# Antibody binding at a charged site on F1RD40

The target, the protein with UniProt accession F1RD40, presents a patch where acidic and basic side chains lie close together. Water solvates such groups well, so a binder must compensate for the water it displaces, and a charge that attracts one residue may repel its neighbor.

Target sequence: FNISVQSGYEAISQELCVVTCLKDLTSVVDIKTSSRPAMIGSLTDGSTETFWESGDEDKNKTKSITISCVKGINASYVSVHVDNSRDIGNKVTSMIFLCGKAVEDLCRIKQIDLDSRHMGWVTSELPGGDHHVIKIELKGPENTLRVRQVKVLGWKEGESIKIAGQISASVAQQKNCEA

Starting antibody Fv: VH: QVQLVQSGAEVKKPGASVKVSCKASGYTFTDYDINWVRQATGQGLEWMGWMNPDSGDTYYAQKFQGRVTMTRNTSISTAYMELSSLRSEDTAVYYCAREGWDYNYFDYWGQGTTVTVSS VL: QSVLTQPPSVSAAPGQKVTISCSGSSSNIEDNYVSWYQQLPGTAPKLLIYDNNKRPSGIPDRFSGSKSGTSATLGITGLQTGDEADYYCGTWDSSLSAGYVFGGGTKLTVL

Computed backbone of the complex, before any changes:
Amino acid sequence: FNISVQSGYEAISQELCVVTCLKDLTSVVDIKTSSRPAMIGSLTDGSTETFWESGDEDKNKTKSITISCVKGINASYVSVHVDNSRDIGNKVTSMIFLCGKAVEDLCRIKQIDLDSRHMGWVTSELPGGDHHVIKIELKGPENTLRVRQVKVLGWKEGESIKIAGQISASVAQQKNCEA
Amino acid sequence: QVQLVQSGAEVKKPGASVKVSCKASGYTFTDYDINWVRQATGQGLEWMGWMNPDSGDTYYAQKFQGRVTMTRNTSISTAYMELSSLRSEDTAVYYCAREGWDYNYFDYWGQGTTVTVSS
Amino acid sequence: QSVLTQPPSVSAAPGQKVTISCSGSSSNIEDNYVSWYQQLPGTAPKLLIYDNNKRPSGIPDRFSGSKSGTSATLGITGLQTGDEADYYCGTWDSSLSAGYVFGGGTKLTVL
């Protein structure tokens, strides 16, 4: 997909217009944490003052956030907000991003390492295609860790067509959408 | 086609030990923890502990500390639970169960192994 | 007794709805994921509900789970004679002797 086309009013193809209409899909995906599901609301409430903190049932198992997309939801980016400057005893120093069709069929996309003072968003672009599950494995030096927000950007079938239809109508007036 | 097949029934005397096997098939054995759960006749389920087949790490319920050992042989995809110093109250059906990939539920269970402890 | 409290028995007629409660505490049901298991007579337990309210493949949607505070509920609609079984809730308990715990079980009779 070509994402840069929004800078020009002269979009050339409807496929490009559909790809560039990224939206915040966080409210329409399913989010599971490896522990403390009671705190999942802190990941999606739009506030960096609240947090999810990993729980006792994680012990020596991998701590994670898993995002599942129903059919018609296409995730392009996932972003995670951590604040190691405030969360001194609950730091996140490494994130591994995985995606695939099911939790048992995940492929590693990338690893991002964070310094002990990191504050802010960590973003991974997701490969194109038909993945339905995104997993973020979290590591830190302490027994527990904190994450303050998660966001998913992408496009939704049907709504992307409506938005692309609006963009295509505008671009058709500019001759470049004739193709 | 996930399957857990346990060893056959055992009859033991008090003070003996029993070792129950659980052979896994239809999935990658080292990717999922194995839990052991027992059930005395007419009673509820009692969790005994878990074992990570990749690392060999274990965690035992406090009630069984010092008497239970959970191990595995990854080359034959088999988990084991050994309970020592048996008493009549250890008479139960013993189950192995696979913990789900994302933890905190038991998605596949073995058929159970009846252990009878009698003098 | 059991850390998680369930009614010992419930009954209802075919086609009716029943709910089975599971009462715990902040260290188990409130903080952690709840699962439900069905045990038909003479068989191993079978997972019905995981992650509080999700159904594994092959479990019909007449089985449902919910959680509020320190209490979880299994709902069964359209009761069938084949639903006659023991039902257990289960969850992690983070109290002093941390570990997985089951409720005492509920016998469902379909009359």

All structures and effects on binding described here are computed, not measured. HC and LC mark the binder's heavy and light chains, each numbered sequentially. Every round is compared with the working design, the best so far.

## CDR-H3, CDR-L1 and CDR-H2

Round 1. Is binding increased, decreased or unchanged by HC D54→Y + HC Y103→F + LC E30→G?

Result: Greatly decreased, by prediction, so the starting design stays. In CDR-H3, HC Y103 rests against target S34, K61 and T62 and hydrogen-bonds to the T62 backbone. Phenylalanine lacks the hydroxyl and loses contact with T62. The other mutated positions hardly engage the target, making this loss the likeliest cause.

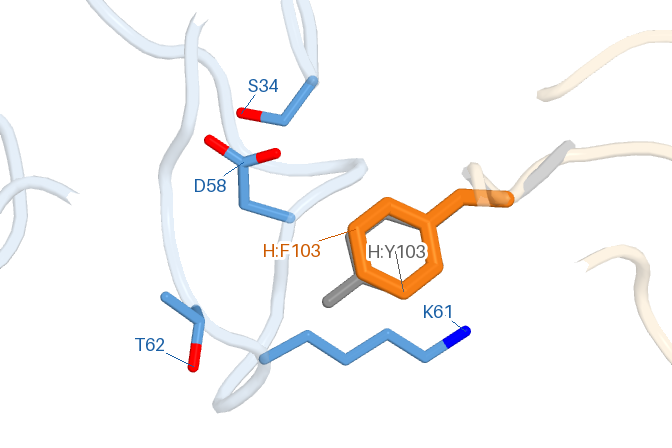
HC Y103→F near target S34, K61 and T62, with the old side chain gray, the new one orange and the target blue. Dashes in these pictures mark polar contacts in a single prediction; only those that persist from model to model count as bonds in the text.

Round 2. What does HC D54→Y + LC E30→G + LC N32→K + LC S35→H do to the interaction?

Result: It tightens the predicted interaction, and all four mutations enter the working design. In CDR-L1, LC N32 simply lies against target E57. Lysine keeps that contact and forms salt bridges with target D56 and E57, plausibly outweighing repulsion from nearby target R36. The other mutated residues make little or no contact, while HC D33 and HC W50 newly engage target K59. Since HC Y54 and LC G30 are tolerated here, suspicion in round 1 falls further on HC F103.

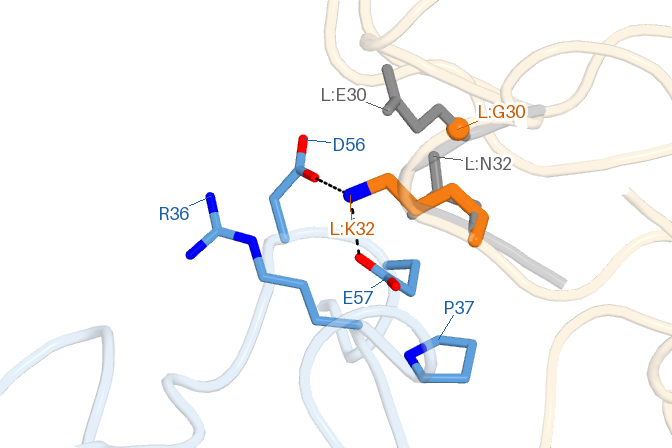
LC N32→K + LC E30→G beside target R36, D56 and E57.

Round 3. How does HC S55→E + LC K32→N + LC H35→S rate as a modification?

Result: Very harmful in the model, and it is discarded. Asparagine at LC 32 still touches target E57 but cannot form lysine's salt bridges. Neither HC 55 nor LC 35 holds a steady contact, so the missing charge probably explains the decline, although CDR-H3 contacts also shift.

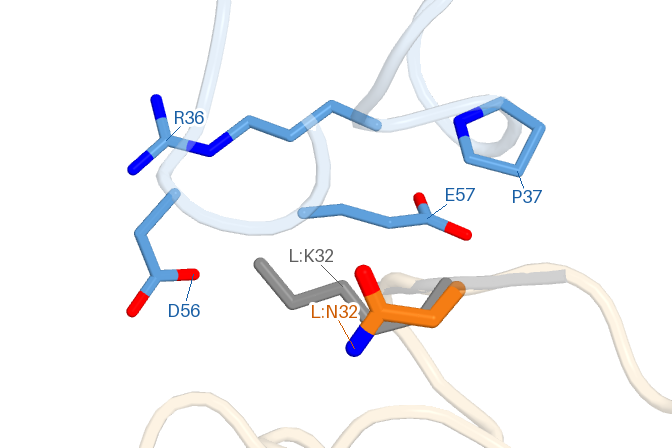
LC K32→N beside target R36, D56 and E57.

## The periphery and the loops around target E57

Round 4. Does HC D31→S + LC G90→A increase binding, decrease it or leave it unchanged?

Result: Predicted binding is essentially unchanged, and neither mutation is kept. These CDR-H1 and CDR-L3 positions have no lasting contact before or after. Target K59 loses its salt bridges with HC D33 and HC E99 but gains contact with HC Y59, which may partly compensate.

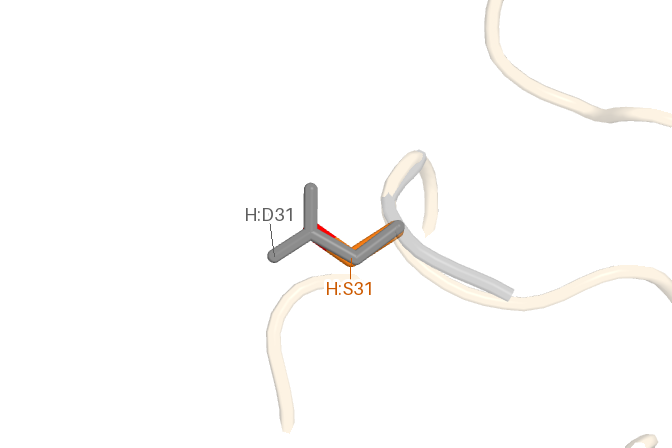
HC D31→S, with no target residue close enough to draw.

Round 5. What happens to the interaction with HC N104→Q + LC H35→R + LC Y100→V?

Result: Nothing notable; the modelled interaction holds, and the working design stays. HC N104 only grazes the target, whereas the longer glutamine hydrogen-bonds to the backbone of target S34 and lies against target E57. Both LC positions remain out of contact. A new hydrogen bond may do little more than replace one made with water.

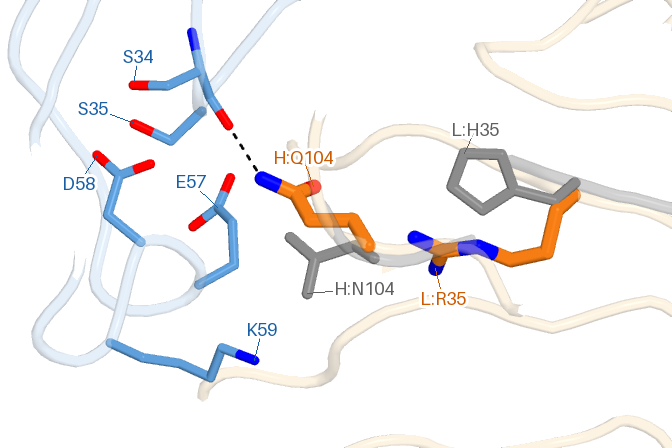
HC N104→Q + LC H35→R with target S34, E57 and K59.

Round 6. Is LC K32→N + LC H35→S + LC G99→H beneficial, harmful or neutral?

Result: Very harmful, by prediction, and it is dropped. The antibody cannot be placed reliably on the target, so the new contacts are unknown. Removing the lysine that pairs with target D56 and E57 echoes round 3, but replacing a flexible CDR-L3 glycine could also contribute.

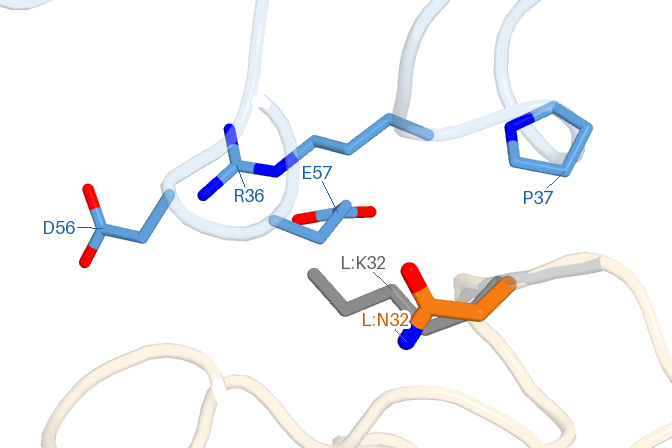
LC K32→N with target R36, D56 and E57.

## The heavy chain at target V103 and K59

Round 7. Is binding increased, decreased or unchanged by HC W101→F + LC Y100→I?

Result: About unchanged, as computed, and the pair is not adopted. In CDR-H3, HC W101 leans on target V103 and hydrogen-bonds to its backbone. Phenylalanine keeps only the nonpolar contact, suggesting that the bond is dispensable, though HC N104 gains one to target K59. LC 100 has no steady contact either way.

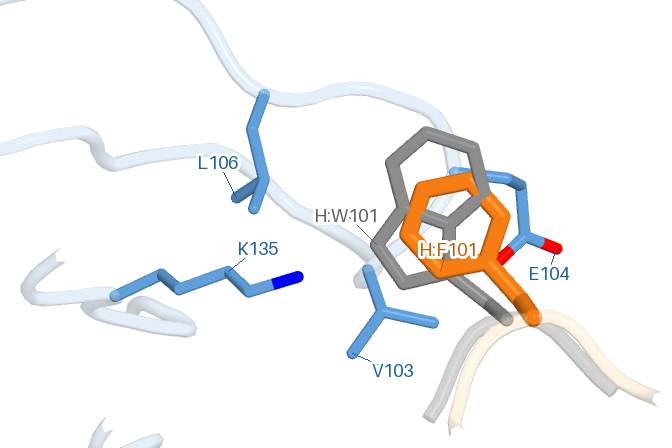
HC W101→F near target V103, E104 and L106.

Round 8. What does HC W50→L + HC W101→M do to the interaction?

Result: It slightly tightens the modelled interaction, and both mutations are kept. Leucine in CDR-H2 preserves contact with target K59, and methionine still meets target V103, without the backbone hydrogen bond. Target K59 trades its salt bridge with HC D33 for a hydrogen bond with HC N104. Neither large ring appears essential, but the contacts do not clearly explain the gain.

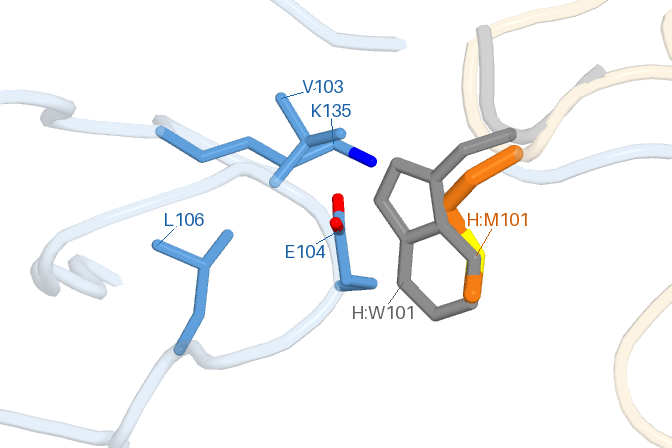
HC W101→M near target V103, E104 and L106.

Round 9. How does HC N35→H + HC L50→W + HC M101→F + LC Y100→I rate?

Result: Neutral, most likely, so the working design stands. HC F101 extends methionine's contact with target V103 to E104, tryptophan takes over from leucine against target K59, and HC H35 newly brushes that lysine. LC 100 stays clear. Even with the HC D33 salt bridge to target K59 restored, the added contact brings no predicted advantage.

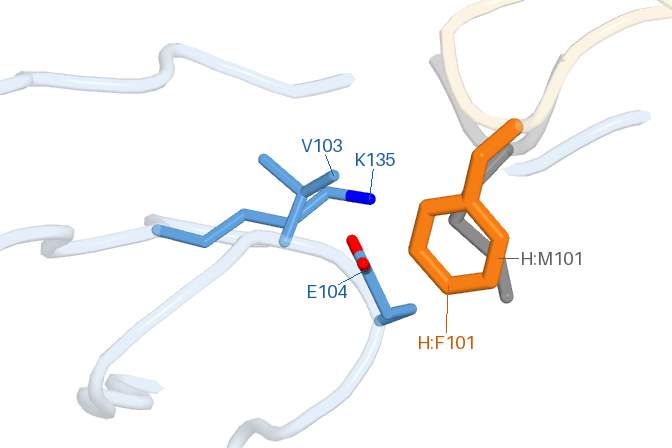
HC M101→F near target V103, E104 and K135.

Round 10. Does HC L50→W + HC N104→P + LC Y100→I raise, lower or preserve binding?

Result: It slightly raises predicted binding, and all three mutations are carried forward. Proline gives up the hydrogen bonds from HC N104 to target K59 and the E57 backbone. Neighboring HC Y103 now lies against target E57 and hydrogen-bonds to it, while HC M101 eases away from target V103. HC 50 still meets target K59, HC D33 regains its salt bridge there, and LC 100 remains out of contact. Proline may favorably constrain CDR-H3, but its effect is not isolated.

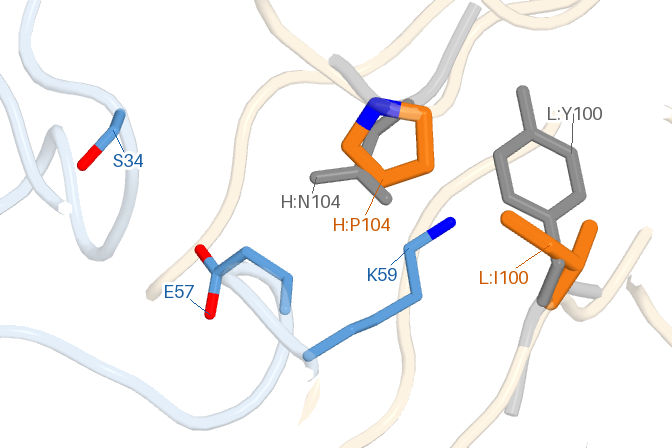
HC N104→P + LC Y100→I with target S34, E57 and K59.

## CDR-H1 and the V103 edge

Round 11. How does the interaction respond to HC N35→H + HC M101→W + LC I100→V?

Result: It is predicted to loosen, and the mutations are rejected. Tryptophan presses against target V103, which methionine only skims, while HC 35 and LC 100 make no stable contact. LC D51 loses its close packing with target K32. The bulky ring may suit the proline-containing loop poorly, though the accompanying mutations could be responsible.

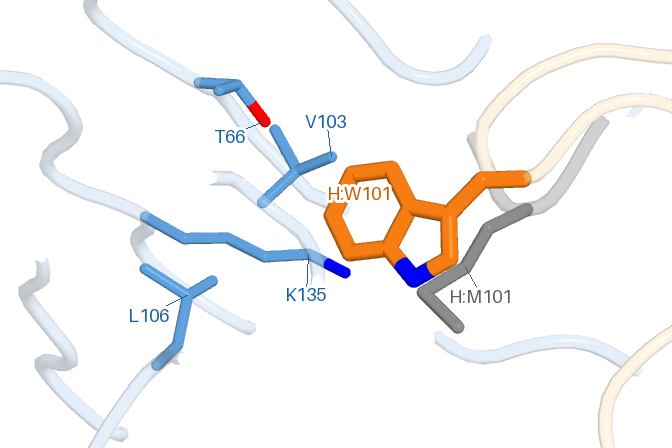
HC M101→W near target T66, V103 and L106.

Round 12. How does HC N35→H rate alone?

Result: Most likely neutral, and it is not retained. Neither residue at this CDR-H1 position steadily touches the target, although HC M101 gains contact with target V103 and E104. Histidine alone therefore seems insufficient to explain round 11.

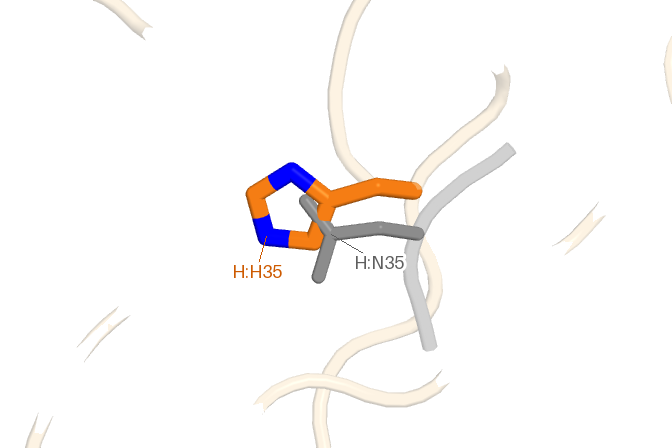
HC N35→H, with no target residue near enough to show.

Round 13. Is binding increased, decreased or unchanged by HC D31→S + HC M101→F + LC G90→A?

Result: Slightly decreased in the model, so the working design stays. Phenylalanine replaces methionine's glancing contact with packing against target V103 and E104, and LC D51 again loses packing with target K32. The other two mutations make no contact and are neutral together in round 4, which tentatively implicates the ring in this version of the loop.

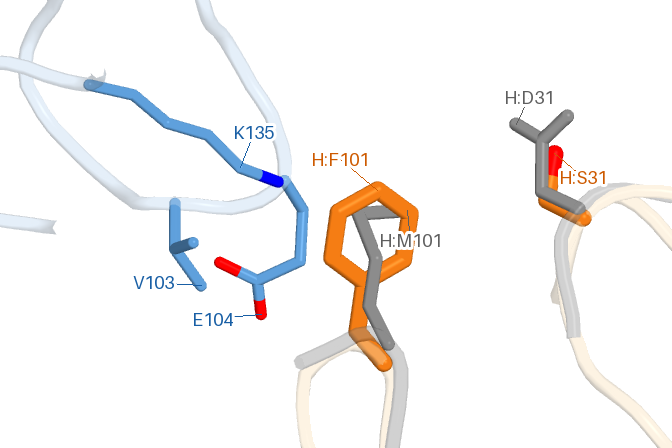
HC M101→F + HC D31→S with target V103, E104 and K135.

## CDR-L1 at target R36

Round 14. What does LC D31→M do to the interaction?

Result: It greatly loosens the predicted interaction, so aspartate stays. LC D31 lies against target R36 and forms a salt bridge with it. Methionine spreads over target R36, A38 and M39 but offers no countercharge, and LC D51 also loses packing with target K32. This lone mutation suggests that broader nonpolar contact cannot replace the charge pair.

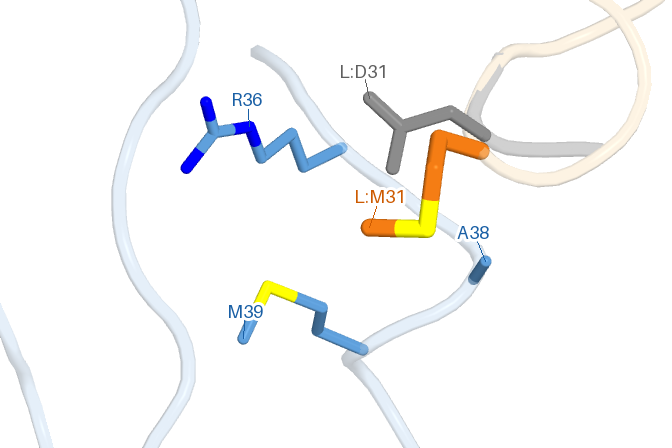
LC D31→M beside target R36, A38 and M39.

## The whole interface

The best design overall comes from round 10 and is predicted to bind far better than the start. It carries HC D54→Y + HC W101→M + HC N104→P + LC E30→G + LC N32→K + LC S35→H + LC Y100→I.

Final sequence: VH: QVQLVQSGAEVKKPGASVKVSCKASGYTFTDYDINWVRQATGQGLEWMGWMNPYSGDTYYAQKFQGRVTMTRNTSISTAYMELSSLRSEDTAVYYCAREGMDYPYFDYWGQGTTVTVSS VL: QSVLTQPPSVSAAPGQKVTISCSGSSSNIGDKYVHWYQQLPGTAPKLLIYDNNKRPSGIPDRFSGSKSGTSATLGITGLQTGDEADYYCGTWDSSLSAGIVFGGGTKLTVL

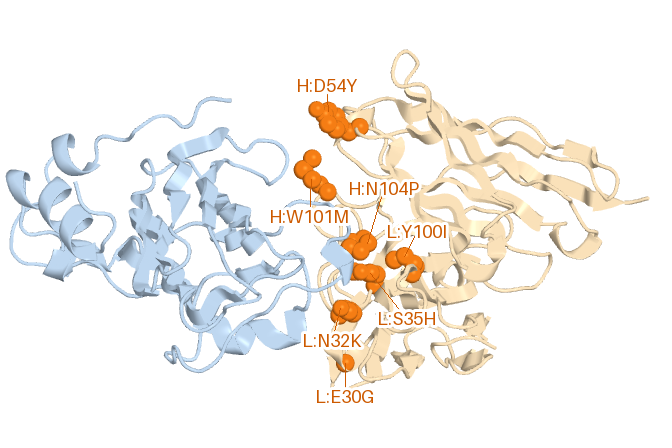
The final complex, with the target pale blue, the binder pale orange and side chains that differ from the start as orange spheres.

The predictions chiefly favor matched charges: lysine at LC 32 for target D56 and E57, and aspartate at LC 31 for target R36. The final model also pairs HC D33 and HC E99 with target K59 and K61, HC D102 and LC D51 with target K32, and LC K54 with target D30, although no round tests these positions.

Around those charges, the predictions favor tyrosine at HC 103, with further aromatic contact from the untested LC Y33 and LC W92. HC 50 accepts tryptophan or leucine, and designs with methionine at HC 101 and proline at HC 104 hold a slight edge. The models argue against neutralizing LC 31 or LC 32 and, less firmly, against removing the HC Y103 hydroxyl or placing an aromatic ring at HC 101 once HC P104 is present.